Scientist: What surface does this nanobody cover on its target, the BolA-like protein from Meloidogyne?

Colleague: A patch of helices and neighbouring loops, with exposed hydrophobic side chains among charged and polar ones. The structures and binding effects we discuss all come from computation, with nothing measured.

Scientist: Here is the target: MSSDNLQTESILKLLRGQFPEENGDVVKVEDISGGCGAMFKVSVESTQFEGIPKVKQHKMINEVLKKEIKEMHGIVIETKPLKK

And the starting nanobody: QVQLQESGGGLVQAGGSLRLSCAASGRTSSIKAVGWFRQAPGKEREFVAAILWRFDVEKYVDSVKGRFTISRDNSKNTVYLEMNSLKPEDTAVYYCGASESNKFTAMTVRRIDYWGQGTQVTVSS

Structure prediction before any mutation:
Amino acid sequence: MSSDNLQTESILKLLRGQFPEENGDVVKVEDISGGCGAMFKVSVESTQFEGIPKVKQHKMINEVLKKEIKEMHGIVIETKPLKK
Amino acid sequence: QVQLQESGGGLVQAGGSLRLSCAASGRTSSIKAVGWFRQAPGKEREFVAAILWRFDVEKYVDSVKGRFTISRDNSKNTVYLEMNSLKPEDTAVYYCGASESNKFTAMTVRRIDYWGQGTQVTVSS
Repeated sequence: MSSDNLQTESILKLLRGQFPEENGDVVKVEDISGGCGAMFKVSVESTQFEGIPKVKQHKMINEVLKKEIKEMHGIVIETKPLKK
Repeated sequence: QVQLQESGGGLVQAGGSLRLSCAASGRTSSIKAVGWFRQAPGKEREFVAAILWRFDVEKYVDSVKGRFTISRDNSKNTVYLEMNSLKPEDTAVYYCGASESNKFTAMTVRRIDYWGQGTQVTVSS
């Protein structure tokens, strides 16, 4: 369940722009710092990840959130390829 | 509005190498991804490889992994396909296709926005 704070919603919006739910992608964002906006856990399941290494899947997340990550103390990234 | 020109095709013996180029001109700032596709006689055009501009991440069809490398120059106006260890089954017309979408899901024959004219690759045994 994603957090209700505006920073969480902003991160969700950015990730859903790249990984649209209408394609079956699943995006979850959680503020794991008790709502302080310091640490986030992001989970993305996407067909776009099929056939590419985990490191490159994470590279895509880091690039989507490049500016936002600079304002965080930490981020946990989880990715899962989805089959077509 | 965007023009793509392939080059570098030809006849090569099995085990050989070729490098294809795809030069883009026109309104190239709208291009977010480029891919290579191929069509063998009597078969449908199929995906070979793609690269997403923003992420600098590549994807390949399984049959070419480890043998083909997609890349781009620093100007982002030319994309290459380096083809090594070529096999007769790689014989096809190779097309570059460009998309205004920075997503692998847009790198399909039906969703490509701009196509080149194709370059013939023939691999003899």

Numbering runs sequentially along each chain, with no antibody scheme. Which residues meet?

Colleague: In the binder's CDR2, F55 rests against target Q18, M60, E63 and V64, while V57 lies on I52 and K56, and E58 forms a salt bridge with K56. In CDR3, N102, K103 and F104 reach the area around target Q18, P20, Q48 and I52.

Scientist: What does F104→Y do to the binder?

Colleague: Predicted affinity decreases sharply. The phenylalanine sits against target Q48 and I52, and with tyrosine the complex cannot be placed reliably. There may be no room or polar partner for the added hydroxyl.

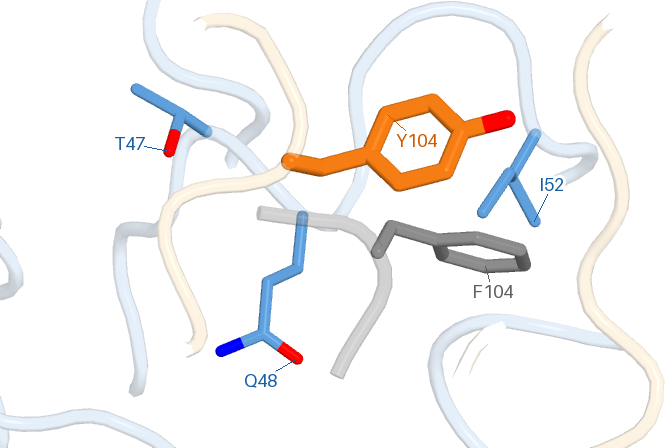
F104→Y beside target T47, Q48 and I52, with the old side chain gray, the new one orange and target residues blue. The close-ups each come from a single predicted structure, whose polar contacts are dashed; some don't hold up in repeat predictions, and the text doesn't count them.

Scientist: And V57→P, in CDR2?

Colleague: It scores far below the starting design. Valine covers target I52 and K56, whereas the proline variant has no dependable binding geometry. Proline removes a backbone NH and restricts the chain, which could distort the loop.

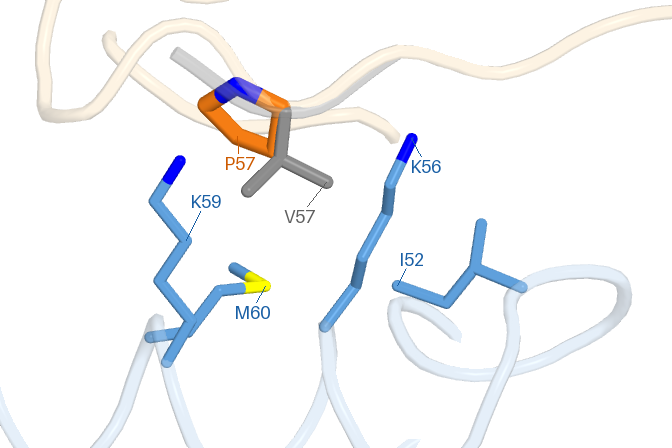
V57→P laid onto the earlier design's pose, near target I52, K56, K59 and M60.

Scientist: What about N102→D, in CDR3?

Colleague: The modelled interaction gets stronger, and this becomes the working design. Both residues make a backbone hydrogen bond to target Q18, so the contacts don't explain the gain.

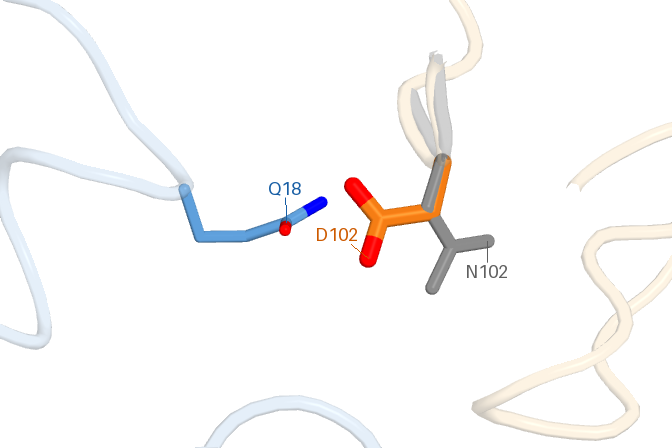
N102→D beside target Q18.

Scientist: How does F55→V + K59→A fare in CDR2?

Colleague: It badly underperforms the working design in silico, and its placement is uncertain. Valine has much less surface to offer target M60 and V64, and alanine cannot reproduce the hydrogen bonds from binder K59 to the backbone of target T47 and E50. Either loss could be responsible.

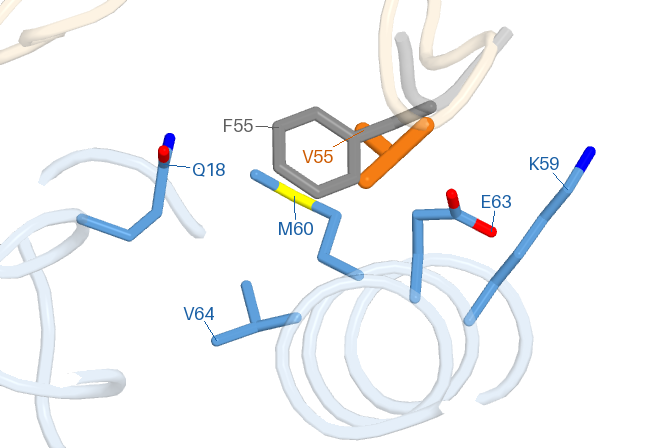
F55→V laid onto the earlier design's pose, near target Q18, K59, M60, E63 and V64.

Scientist: What happens with K103→S + T105→Y, in CDR3?

Colleague: Predicted affinity increases, and both edits enter the working design. Threonine only grazed the target, but tyrosine lies against P20, N23, D25 and Q48 and hydrogen-bonds to D25, S46 and T47. Serine gives up lysine's packing and its bond to the target G17 backbone for a hydrogen bond to Q48. Binder K59 also trades the backbone of target E50 for that of Q48. The tyrosine contacts look useful, but this pair cannot apportion the credit.

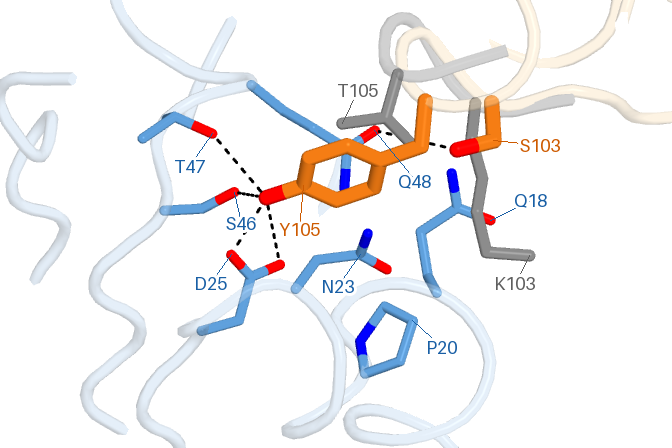
K103→S + T105→Y among target Q18, P20, N23, D25, S46, T47 and Q48.

Scientist: And F55→H?

Colleague: The modelled interaction gets much weaker, with no trustworthy arrangement of the complex. Histidine keeps a ring, but a smaller, more polar one, probably a poor replacement for phenylalanine against target M60 and V64.

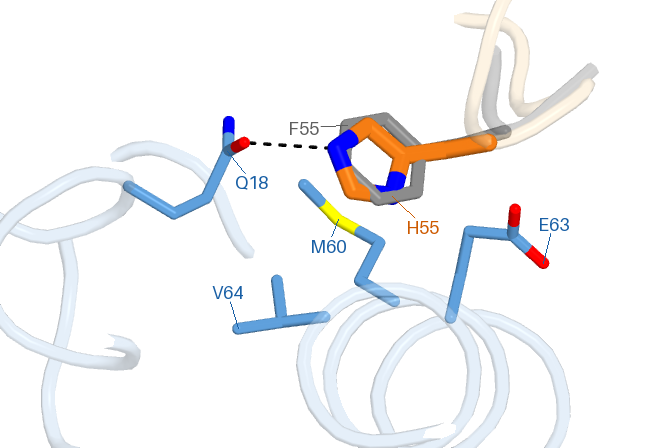
F55→H near target Q18, M60, E63 and V64.

Scientist: What comes of L52→V + Y105→K?

Colleague: That pair is expected to hurt greatly, and the binding geometry is unresolved. Binder L52, in CDR2, only brushed target M60, while Y105 had broad contact around D25. Lysine might seem suited to an aspartate, but it lacks tyrosine's flat ring. The valine could also be at fault.

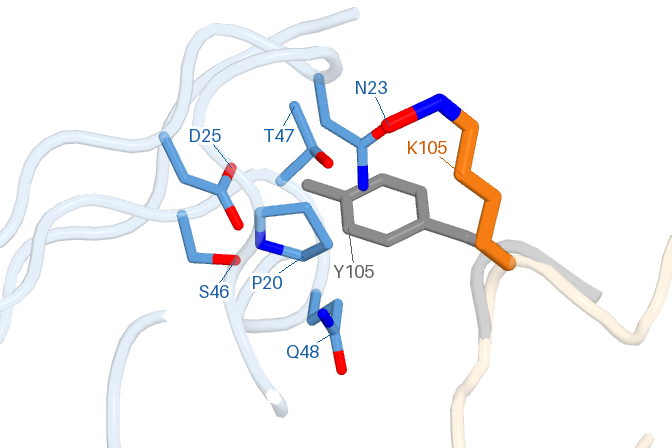
Y105→K near target P20, N23, D25, S46, T47 and Q48.

Scientist: How about Y105→H?

Colleague: It scores below the working design. Histidine still touches target N23 and Q48 and hydrogen-bonds to D25, but loses P20, S46 and T47, apparently for lack of reach. Binder K59 also loses its bond to the target Q48 backbone.

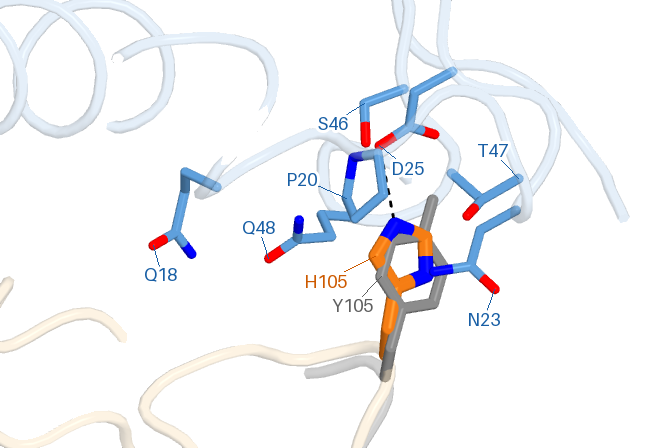
Y105→H among target Q18, P20, N23, D25, S46, T47 and Q48.

Scientist: What does F55→W + E58→R give?

Colleague: A large decrease in predicted affinity, without a reliable pose. Tryptophan may crowd the site phenylalanine occupies, and arginine puts a positive charge where glutamate paired with target K56. The two effects can't be separated.

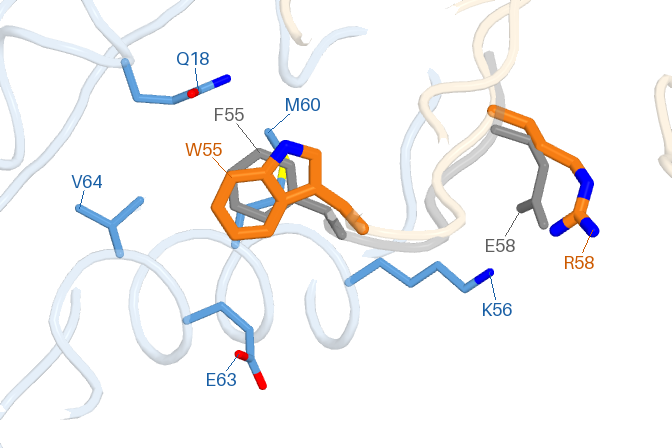
F55→W + E58→R near target Q18, K56, M60, E63 and V64.

Scientist: And R54→N + S103→N?

Colleague: This variant underperforms in silico. In CDR2, arginine packs against target E63, forms a salt bridge with it and hydrogen-bonds to its backbone, while the shorter, neutral asparagine hardly reaches it. At binder position 103, the hydrogen bond to target Q48 disappears. Binder V57 gains contact with target M60, apparently too little to compensate.

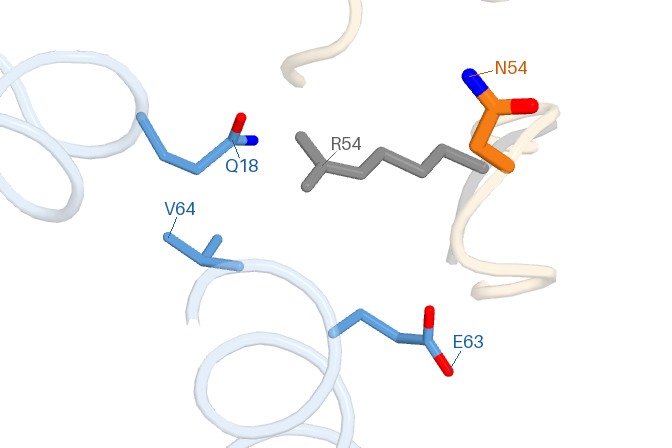
R54→N near target Q18, E63 and V64.

Scientist: Where does Y105→I land?

Colleague: Far below the working design in the predictions. Isoleucine retains packing with target P20, N23 and Q48, but its side chain cannot hydrogen-bond. Binder K59 and F104 lose their bonds to target Q48 as well. Hydrophobic contact alone seems insufficient here.

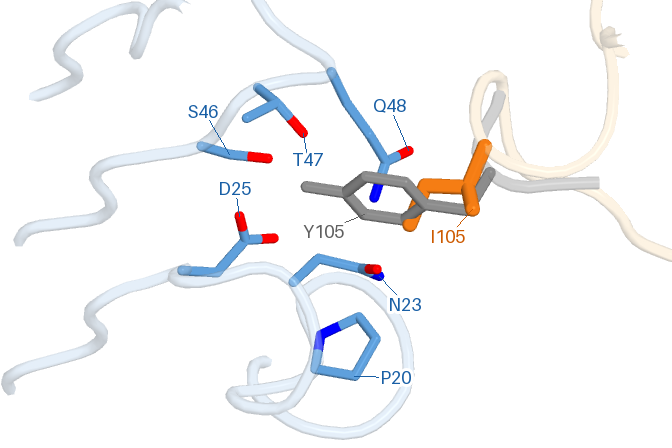
Y105→I among target P20, N23, D25, S46, T47 and Q48.

Scientist: What is the effect of L52→F?

Colleague: The modelled interaction gets much weaker. Leucine's light touch on target M60 gives way to no persistent contact, and the neighbours rearrange. Binder F55, K59 and S103 lose hydrogen bonds to target K59, T47 and Q48 respectively, despite new contacts with target E50, K56 and M60. The larger ring may disturb how the loops sit.

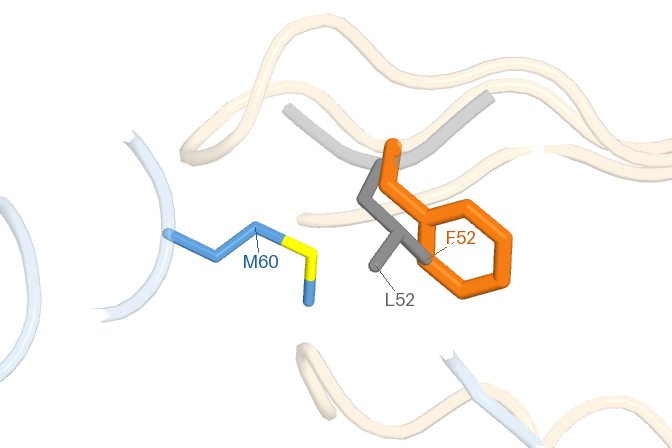
L52→F near target M60.

Scientist: And W53→F, next door?

Colleague: It outperforms the working design in silico and is carried forward. Neither ring keeps steady contact with the target, but binder D56 gains a salt bridge with target K59. The benefit may be indirect, with the smaller ring letting CDR2 settle differently.

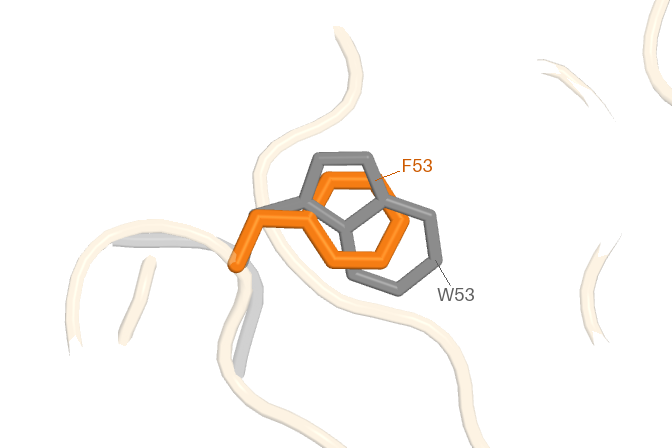
W53→F, with no target residue close enough to be drawn.

Scientist: What about Y105→F?

Colleague: Predicted affinity decreases steeply. Phenylalanine preserves the packing against target P20, N23, D25 and Q48, but the hydrogen bonds to D25, S46 and T47 vanish. Since only the hydroxyl is removed, this is good evidence for its importance. It also fits histidine, which kept a bond to D25, suffering less than isoleucine.

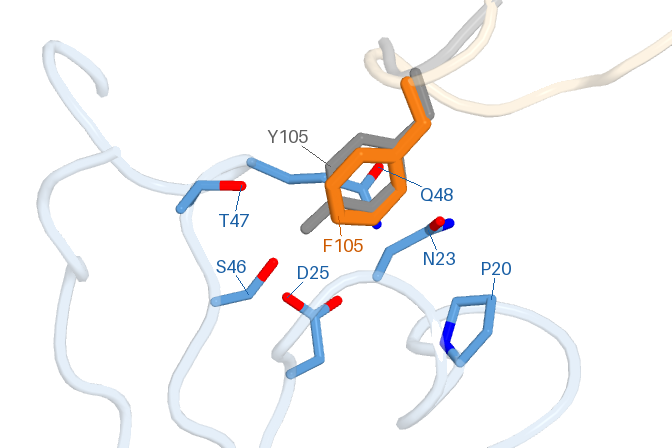
Y105→F among target P20, N23, D25, S46, T47 and Q48.

Scientist: How does V57→E do?

Colleague: It is expected to hurt severely, and the complex has no well-defined placement. Although target K56 is positive, valine lies against it and I52 as a nonpolar partner. Burying a carboxylate beside that isoleucine is probably costly.

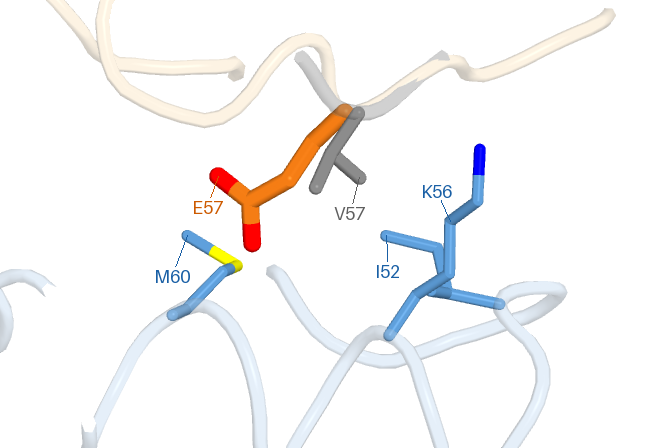
V57→E laid onto the earlier design's pose, near target I52, K56 and M60.

Scientist: And R54→I + Y105→W?

Colleague: The pair scores far below the working design, with too uncertain a pose to read contacts from. Isoleucine cannot form arginine's salt bridge with target E63, and tryptophan is bulkier than tyrosine and lacks its hydroxyl. Neither can be blamed alone.

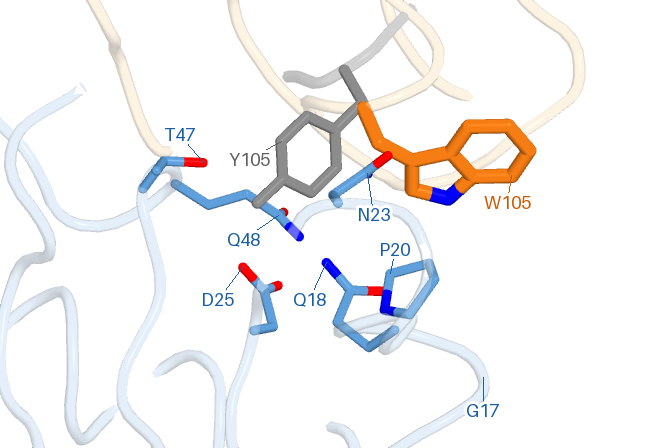
Y105→W near target G17, Q18, P20, N23, D25, T47 and Q48.

Scientist: Which design comes out best overall?

Colleague: The one carrying W53→F + N102→D + K103→S + T105→Y. Its modelled interaction is much stronger than the starting design's, and its interface is predicted with confidence.

Its sequence is: QVQLQESGGGLVQAGGSLRLSCAASGRTSSIKAVGWFRQAPGKEREFVAAILFRFDVEKYVDSVKGRFTISRDNSKNTVYLEMNSLKPEDTAVYYCGASESDSFYAMTVRRIDYWGQGTQVTVSS

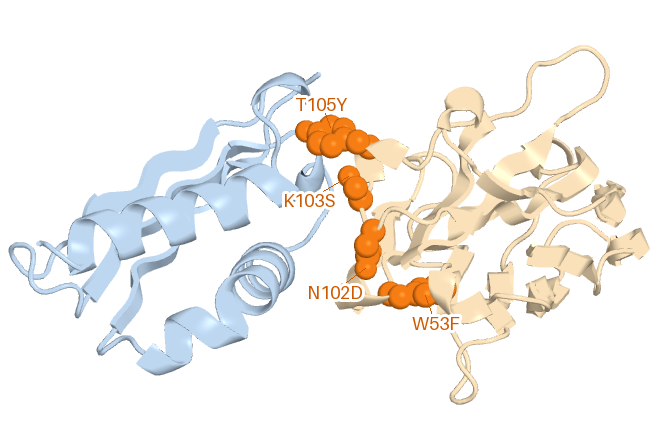
The final complex, with the target pale blue, the binder pale orange and side chains that differ from the start as orange spheres.

Scientist: So what does this target want from a binder?

Colleague: The predictions favor nonpolar side chains on its hydrophobic spots: binder F55 against target M60 and V64, and V57 and F104 against I52. On the polar patch they favor tyrosine at binder position 105, with its ring against target P20 and N23 and hydrogen bonds to D25, S46 and T47.

The best design also matches charges, pairing binder R54 with target E63, D56 with K59, and E58 with K56, though no single edit tests those pairs. Binder K59 and S103 hydrogen-bond around target Q48. Aspartate is preferred to asparagine at binder position 102, and phenylalanine to tryptophan at 53.

In the binder, the predictions argue against histidine at 55, proline or glutamate at 57, a bulky ring at 52, adding a hydroxyl at 104 and removing the one at 105.